# An antibody Fv against a UPF0102 protein

The target was UPF0102 protein HMPREF0043_01988 from Actinomycetaceae, or possibly one domain of it: MSFTVPALSVDAGARELGEWGEEVAARLLTAHGYAVLARNWRCRHGELDIVASAPAASTVVGVEVKTRRKGGRVGAIEAVSPEKAARLRRLLAAWADEHDARCDRLRVDLLAITVDDAGECLVEHVEGLS

The starting antibody Fv: VH: QVQLTESGPGLVAPSQSLSITCTVSGFSLSKRSMHWVRQPPGKGLEWLVVIWKDGGSTYNSALKSRLSISKDNSKSQVFLKMNSLQTDDTAMYYCARSRLMQYWGQGTTLTVSS VL: DIELTQSPATLSVTPGDSVSLSCRASQSIYFLIHWYQQKSHESPRLLIKYESELESGIPSRFSGSGSGTDFTLSINSVETEDFGMYFCQQYYDLPYTFGGGTKLEIK

Co-folded model of the target and the binder:
């Protein structure tokens, strides 16, 4: 498969890094046959980074995107806490109800992205947070 | 104001077919999914089928071979057909709106008896 | 299909009592459970969605808790209008399934 990783300035701050990571996640999901249904969706209970439909599964997925630079002061991407996963799952249910989404199942995933100074990135996709 | 009203034949003989209608008002069927749920006398609720906004449907697999659902958006009606009725299909039949199923009709009773 | 088991089948109480109704799922459904009330000769009424969120217009004496496979509907200080049937429903996966119900009746 192929997709183009967007450019990222070596001096990009946290906000730009986060925006870059979300774009990478959206492109990666699309390349893997997901259909992106929403980005940066907000309601009174919080926000979801990406909502997508999984290929051939009748599953709608809420995706949390976490992005970091390799070799930063915080070395590893933090796991999503049980409390955060529960909140994301409630947000996804709210999205699905508001849009009356066609699906059999709702799922929450993590996409963890680590990028180095050369622009090479490692993406870890954790399907189904508990 | 959202309203759902079921209508059907009331009494049918075994082996016959059921056709019941859910007539809606206060919203468009092109914008909301509709569900059918039944409740045998004195018993719990059994989800049967959904018709999605786009007209596609998902059936309870236990009943899939006997059920069909359709709708007419212009008449604001959803239709449930069930074939090969047996006495244990006797129940109150409800339609409900959307994935959340917060709006329910009053139900229509079906009795399957010879 | 995901099975939901409600207990007890019947609760006999006096108005003013506080009660808890149990629902157990055959597999994890996380927080994706709804609770309905059904009074005699009426259609079901949504009380609680997403395990603990009260539906609009539902009195605060109703609350939900639990996660995973074990869920509880609580009624603090039962009022006479609360008598009837209570059903849990899983919202995790199609086909949606309901518990067998708990009857709340006057002692």
């Amino acid at each position: 498969m192929s997709f183009t990783v967007p450019a990222l300035s070596v001096d990009a701050g946290a906000r730009e890094l986060g925006e870059w990571g979300e774009e990478v996640a959206a492109r990666l999901l699309t390349a893997h046959g997901y259909a992106v249904l929403a980005r940066n969706w907000r309601c009174r209970h919080g926000e979801l980074d990406i909502v997508a439909s999984a290929p051939a599964a009748s599953t709608v997925v809420g995706v949390e995107v976490k992005t970091r630079r390799k070799g930063g002061r915080v070395g590893a991407i933090e796991a999503v806490s049980p409390e955060k996963a529960a909140r994301l799952r409630r947000l996804l249910a709210a999205w699905a109800d508001e849009h009356d989404a066609r699906c059999d199942r709702l799922r929450v995933d993590l996409l963890a992205i680590t990028v180095d100074d050369a622009g090479e990135c490692l993406v870890e996709h954790v399907e189904g947070l508990s | 104001q959202v309203q759902l009203t079921e209508s059907g034949p009331g009494l049918v003989a075994p082996s016959q077919s059921l056709s019941i209608t859910c007539t809606v008002s206060g919203f468009s069927l092109s914008k909301r999914s509709m569900h059918w749920v039944r409740q045998p006398p004195g018993k719990g609720l059994e989800w049967l089928v959904v018709i999605w906004k786009d007209g596609g449907s998902t059936y309870n697999s236990a009943l899939k071979s006997r059920l069909s659902i359709s709708k007419d958006n212009s008449k604001s009606q959803v239709f449930l057909k069930m074939n090969s009725l047996q006495t244990d299909d006797t129940a109150m039949y409800y339609c409900a709106r959307s994935r959340l199923m917060q709006y329910w009709g009053q139900g229509t009773t079906l009795t399957v008896s010879s | 299909d995901i099975e939901l088991t409600q207990s007890p089948a019947t609760l006999s109480v006096t108005p003013g009592d506080s009660v808890s109704l149990s629902c157990r799922a055959s597999q994890s459904i996380y927080f994706l459970i709804h609770w309905y009330q059904q009074k005699s000769h009426e259609s079901p009424r949504l009380l609680i969605k997403y395990e603990s969120e009260l539906e609009s217009g539902i009195p605060s004496r109703f609350s939900g808790s639990g996660s995973g496979t074990d869920f509880t509907l609580s009624i603090n200080s039962v009022e006479t209008e609360d008598f009837g049937m209570y059903f849990c429903q899983q919202y995790y996966d199609l086909p949606y399934t309901f518990g067998g119900g708990t009857k709340l009746e006057i002692k």

The site centered on a helical stretch of the target from Ala86 to His99, the loop from Asp100 to Asp104, and the strand from Arg105 to Val108. Arg44, His45 and the C-terminal residues bordered it. Antibody residues are labelled heavy-chain or light-chain and numbered sequentially along each chain; unlabelled residues belong to the target.

All structures and outcomes here came from computational prediction, and real binding may differ. Each variant was compared with the working design, the best found up to that point.

## 1. Heavy-chain Ser98

Heavy-chain serine 98, which grazed Asp100 from CDR-H3, was changed to valine. The variant was predicted to bind more weakly and was set aside. Valine made no lasting contact, and neighboring heavy-chain Arg99 lost its salt bridge to Asp97 and backbone hydrogen bond to Asp100. The branched side chain may have shifted the loop.

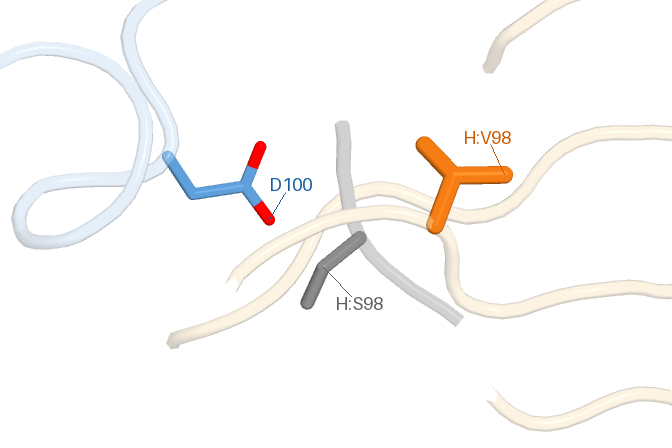
Heavy-chain serine 98 (gray) to valine (orange), with target Asp100 (blue). Only one of the repeated predictions is pictured each time, with dashes for its possible hydrogen bonds; some don't hold up in repeat predictions, and the text doesn't count them.

## 2. Heavy-chain Arg99

Heavy-chain arginine 99 was changed to tyrosine. The arginine had packed against Ala96, Asp100 and Ala101, paired with Asp97, and hydrogen-bonded along the target's loop. Predicted binding was greatly reduced, and the variant was dropped. No reliable complex emerged, perhaps because a rigid ring could not fit where the flexible arginine had lain.

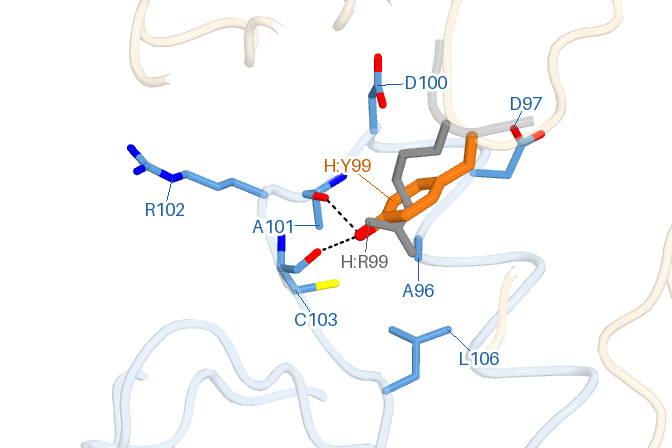
Heavy-chain arginine 99 to tyrosine, with Ala96, Asp97 and Asp100.

## 3. Heavy-chain Arg99 and light-chain Tyr91

Heavy-chain arginine 99 to tyrosine was combined with light-chain tyrosine 91 to methionine, in CDR-L3. Both original residues had made polar contacts with Asp97. The predicted effect was strongly negative, and neither substitution was kept. The binding arrangement was again uncertain. Since the heavy-chain substitution had done as much alone, methionine's contribution could not be judged.

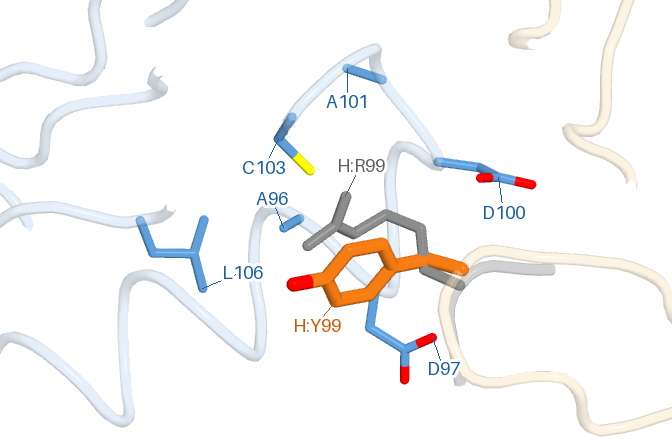
Heavy-chain arginine 99 to tyrosine, with Asp97, Ala101 and Cys103.

## 4. Light-chain Phe31

In CDR-L1, light-chain phenylalanine 31, which rested against Arg90, was changed to tryptophan. This was computed to be unfavorable, so the working design stood. Tryptophan reached Ala86 as well as Arg90, but the extra contact may have come at the cost of crowding the helix.

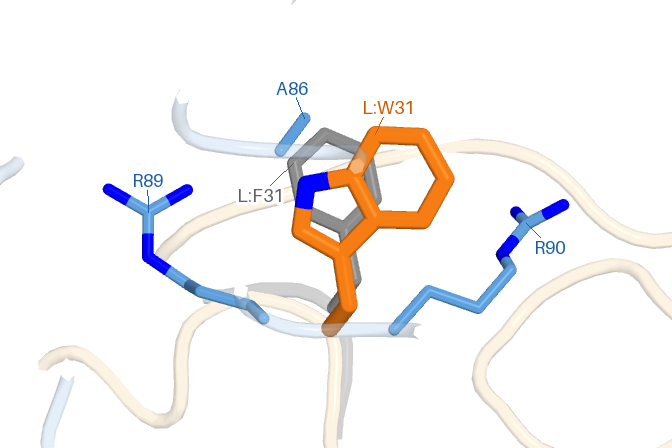
Light-chain phenylalanine 31 to tryptophan, with Ala86, Arg89 and Arg90.

## 5. Heavy-chain Arg32 and Arg99

The substitutions were heavy-chain arginine 32 to leucine, in CDR-H1, and heavy-chain arginine 99 to valine. The first arginine had brushed Glu98 and Asp100; the second had bridged to Asp97. The variant was predicted to bind far more weakly and was discarded. It could not be placed with confidence. Removing both positive charges beside an acidic patch may have been costly, though their effects were not separated.

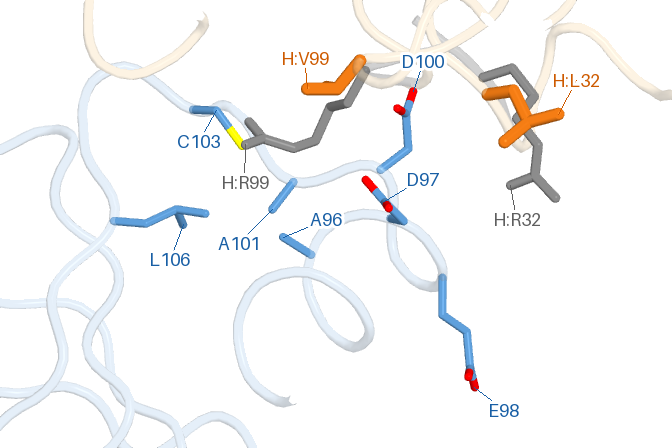
Heavy-chain arginine 32 to leucine and arginine 99 to valine, with Asp97, Glu98 and Asp100.

## 6. Light-chain Phe31

Light-chain phenylalanine 31, still against Arg90, was changed to glycine. Predicted binding was improved, and this became the working design. Glycine had no persistent contact, but other residues gained: light-chain Tyr30 formed a backbone hydrogen bond to Arg89, light-chain Tyr50 reached Ala94, and light-chain Tyr91 reached Ala93. Together with the tryptophan result, this suggested that a ring here kept its neighbors from settling onto the helix.

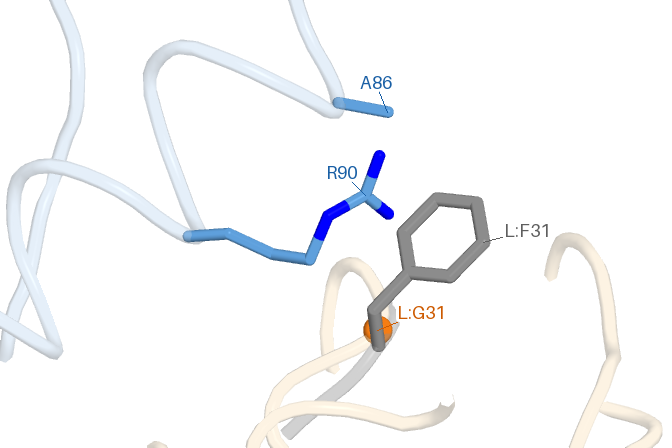
Light-chain phenylalanine 31 to glycine, with Ala86 and Arg90.

## 7. Light-chain Leu32 and Asp93

Light-chain leucine 32 was changed to tyrosine and light-chain aspartate 93 to arginine. The leucine had touched Leu106, and the aspartate had formed a salt bridge with Arg105. The predicted effect was positive, and both were carried forward.

Tyrosine spanned Arg89 and Leu106, while the new arginine lay against Arg105 despite their like charges. Heavy-chain Asp54 lost its salt bridge to Arg102, and heavy-chain Arg99 lost contact with Ala101. Broader aromatic packing may have outweighed these costs, but neither substitution was tested alone.

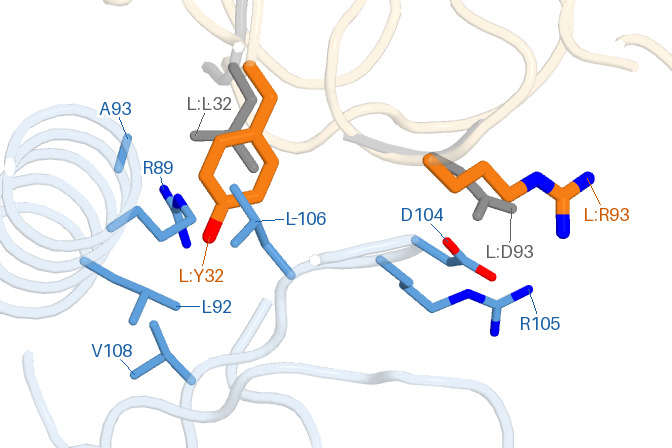
Light-chain leucine 32 to tyrosine and aspartate 93 to arginine, with Arg89, Arg105 and Leu106.

## 8. Heavy-chain Arg99 and light-chain Ser52

Heavy-chain arginine 99 to isoleucine was paired with light-chain serine 52 to tyrosine, in CDR-L2. The arginine still contacted Ala96, Asp97 and Asp100; the serine had no regular partner. The variant was predicted to bind more tightly and became the working design.

Isoleucine packed against Ala96 and Asp97, while the tyrosine stayed clear of the target. Heavy-chain Thr58 gained a hydrogen bond to Arg102, light-chain Tyr30 reached Leu129, and light-chain Glu51 reached Ala86. Compact nonpolar packing apparently could replace the salt bridge in this setting, although the gain belonged to the pair.

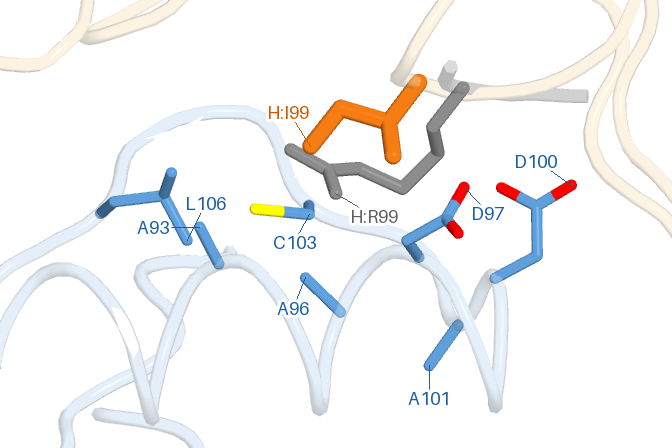
Heavy-chain arginine 99 to isoleucine, with Ala96, Asp97 and Asp100.

## 9. Heavy-chain Thr58 and light-chain Tyr50

Heavy-chain threonine 58, hydrogen-bonded to Arg102 from CDR-H2, was changed to aspartate. Light-chain tyrosine 50, covering Arg90, Ala93 and Ala94, was changed to alanine. Predicted binding was reduced, and the pair was rejected. Aspartate formed a salt bridge with Arg102, but alanine only skimmed the helix. The lost packing probably outweighed the new charge pair.

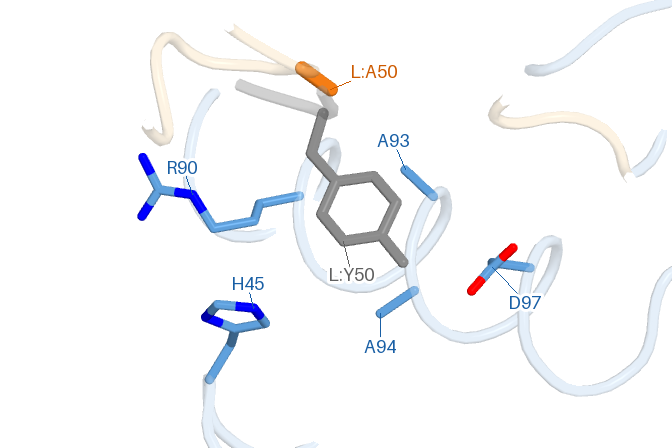
Light-chain tyrosine 50 to alanine, with Arg90, Ala93 and Ala94.

## 10. Heavy-chain Leu100 and light-chain Tyr32

Heavy-chain leucine 100 was changed to glycine and light-chain tyrosine 32 to asparagine. The leucine had rested on Asp97, the tyrosine on Arg89 and Leu106. The combination was computed to be highly unfavorable and was not retained. Glycine made a backbone hydrogen bond to Asp97, while asparagine only grazed Ala93 and Leu106. Shrinking both side chains likely left the interface underfilled.

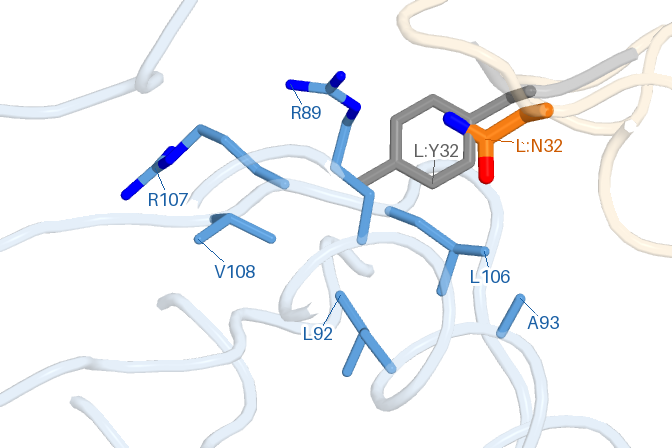
Light-chain tyrosine 32 to asparagine, with Arg89, Ala93 and Leu106.

## 11. Heavy-chain Gln102

Heavy-chain glutamine 102, in marginal contact with Asp97, was changed to aspartate. The predicted effect was negative, so glutamine stayed. The aspartate held no contact, and light-chain Glu51 left Ala86, though some contacts formed elsewhere. Repulsion from the target's nearby acidic residues was a plausible cause.

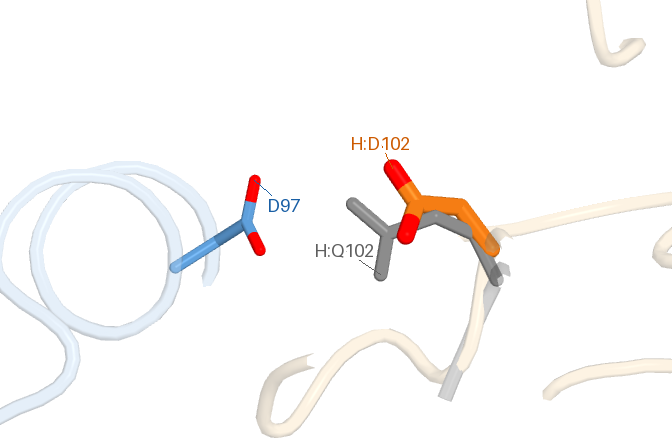
Heavy-chain glutamine 102 to aspartate, with Asp97.

## 12. Heavy-chain Ser33 and Ser57

Heavy-chain serine 33 was changed to alanine and heavy-chain serine 57 to lysine. The former had hydrogen-bonded to Asp100 through both side chain and backbone; the latter had brushed Arg102. Predicted binding was essentially unchanged, and the working design was kept. Alanine preserved the backbone bond, and lysine remained peripheral. The lost hydroxyl may have mattered little, or been offset by new packing on Ala101 and Ser130.

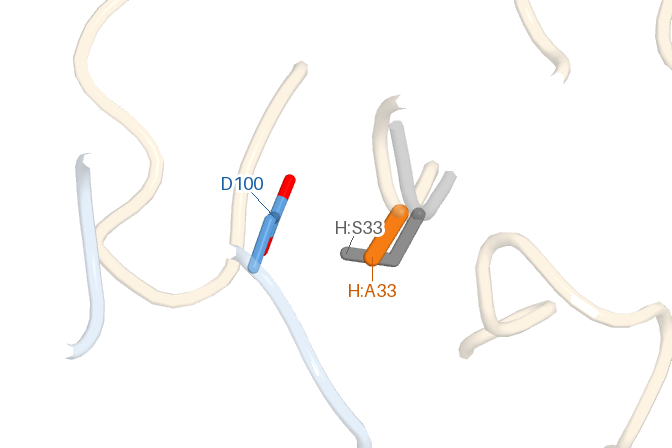
Heavy-chain serine 33 to alanine, with Asp100.

## 13. Heavy-chain Trp52 and Gln102

Heavy-chain tryptophan 52 to aspartate accompanied heavy-chain glutamine 102 to asparagine. The tryptophan had lain against Arg102 and Cys103, whereas the glutamine hardly reached Asp97. The variant was predicted to bind much more weakly and was abandoned. No dependable structure of the complex resulted. Losing the broad indole surface was the likelier cause, though it was not isolated.

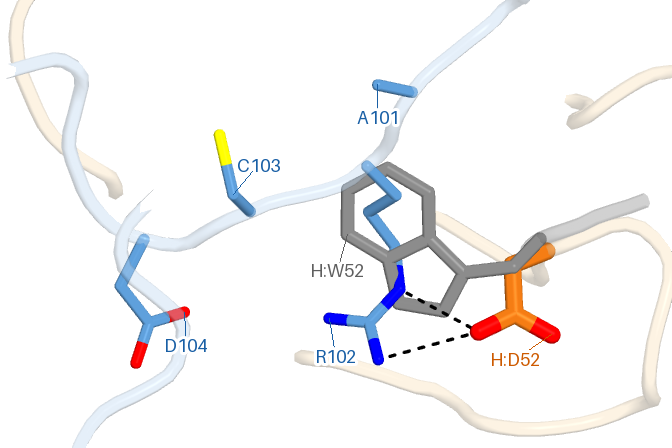
Heavy-chain tryptophan 52 to aspartate, with Arg102 and Cys103.

## 14. Light-chain Tyr32 and Glu53

Light-chain tyrosine 32, against Arg89 and Leu106, was changed to phenylalanine. Light-chain glutamate 53, salt-bridged to Arg44 and hydrogen-bonded to His45, was changed to methionine. The predicted effect was about neutral, and neither was adopted. Phenylalanine kept the same partners, suggesting that the ring mattered more than its hydroxyl. Methionine packed against His45 and Arg90, possibly compensating for the lost polar contacts.

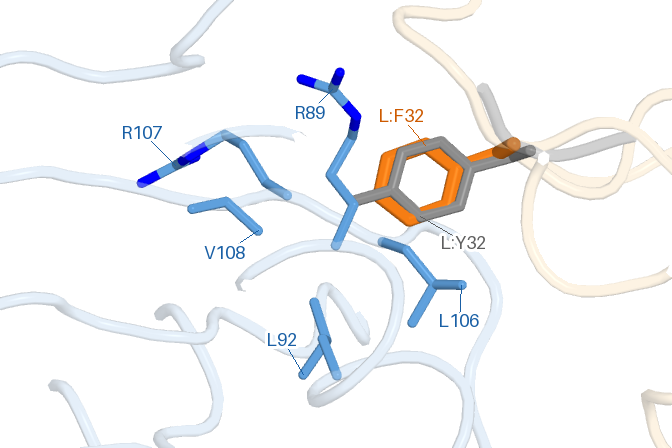
Light-chain tyrosine 32 to phenylalanine, with Arg89 and Leu106.

## 15. Light-chain Glu51 and Tyr52

Light-chain glutamate 51 was changed to alanine and light-chain tyrosine 52 to glutamine. The glutamate had paired with Arg89 and packed against Ala86 and Arg90; the tyrosine had no consistent contact. Predicted binding was reduced, and both were left behind. Alanine lost touch with the target, glutamine only grazed Arg90, and contacts with Ala94 and Leu129 disappeared. The glutamate had probably helped anchor the light chain on this basic patch.

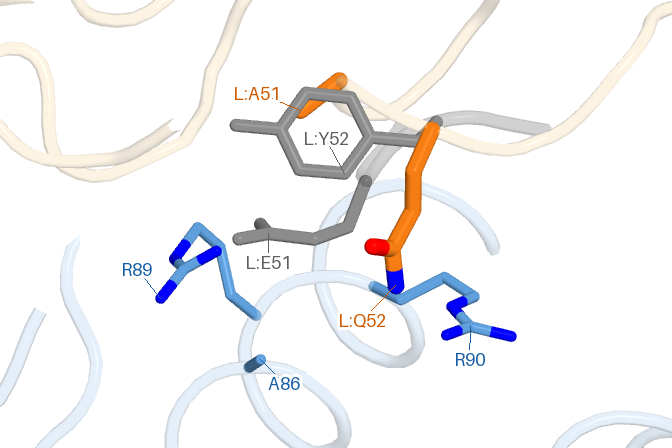
Light-chain glutamate 51 to alanine and tyrosine 52 to glutamine, with Ala86, Arg89 and Arg90.

## 16. Heavy-chain Leu100

Heavy-chain leucine 100, resting on Asp97, was changed to lysine. This was computed to be unfavorable, and leucine remained. Lysine kept the packing and added a salt bridge to Asp97, so its own contacts did not explain the result. Stripping water from the charged group may have cost more than the pairing returned.

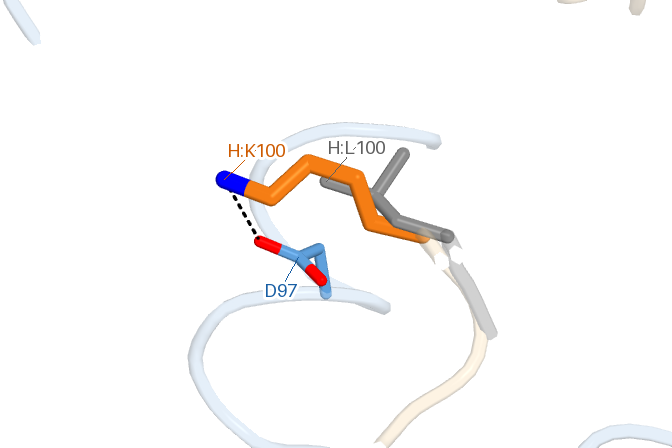
Heavy-chain leucine 100 to lysine, with Asp97.

## 17. Heavy-chain Ile99 and Leu100

Heavy-chain isoleucine 99 was changed to tyrosine and heavy-chain leucine 100 to histidine. Both had packed against Asp97, and the isoleucine also against Ala96. The predicted effect was strongly negative, leaving the working design in place. Tyrosine kept those partners, but histidine scarcely reached Asp97. Although salt bridges formed elsewhere, packing on Ala86 and Ala94 and a hydrogen bond to Arg102 were lost. The rings may have displaced the antibody.

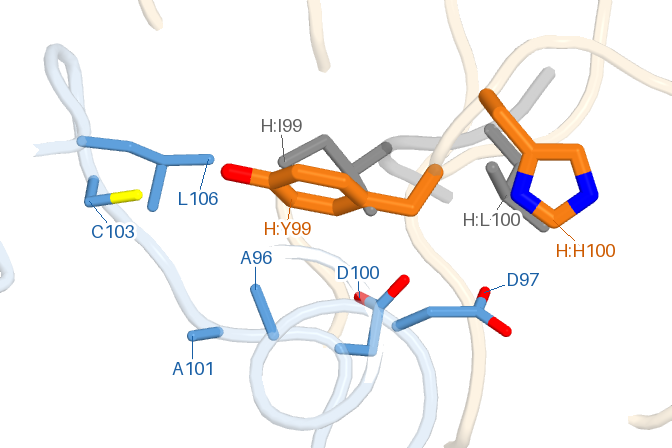
Heavy-chain isoleucine 99 to tyrosine and leucine 100 to histidine, with Ala96 and Asp97.

## The final design

Variant 8 was the best overall: VH: QVQLTESGPGLVAPSQSLSITCTVSGFSLSKRSMHWVRQPPGKGLEWLVVIWKDGGSTYNSALKSRLSISKDNSKSQVFLKMNSLQTDDTAMYYCARSILMQYWGQGTTLTVSS VL: DIELTQSPATLSVTPGDSVSLSCRASQSIYGYIHWYQQKSHESPRLLIKYEYELESGIPSRFSGSGSGTDFTLSINSVETEDFGMYFCQQYYRLPYTFGGGTKLEIK

It carried heavy-chain Ile99 and light-chain Gly31, Tyr32, Tyr52 and Arg93. It was predicted to bind far more tightly than the starting Fv, with a confidently modelled interface.

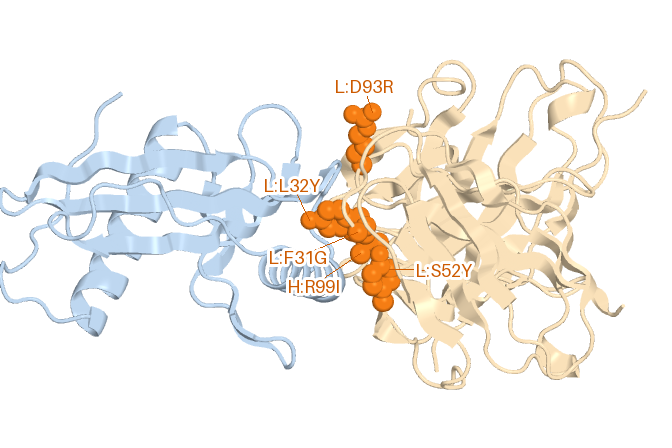
The final complex, with the target pale blue, the binder pale orange and the substituted side chains as orange spheres.

## What this target wants from a binder

The predictions favored close packing along the helix and adjoining strand. That meant aromatic rings at light-chain 32, against Arg89 and Leu106, and light-chain 50, over Arg90, Ala93 and Ala94, with room left by glycine at light-chain 31. Light-chain Glu51 complemented Arg89. Light-chain Tyr30, Tyr92 and Leu94 extended the interface to the C-terminus, strand and Asp104, but were never varied.

Against Ala96 and Asp97, the predictions favored aliphatic side chains, heavy-chain Ile99 and Leu100. The target's loop was held by heavy-chain Trp52 against Arg102 and Cys103, and by a backbone hydrogen bond from heavy-chain 33 to Asp100. Many of these preferences rested on paired substitutions.

The predictions argued against bulky rings at light-chain 31 and heavy-chain 99, valine at heavy-chain 98, aspartate at heavy-chain 102, and shrinking the main packing residues. Added salt bridges did not ensure tighter predicted binding, and were no reason to give up a well-fitting side chain.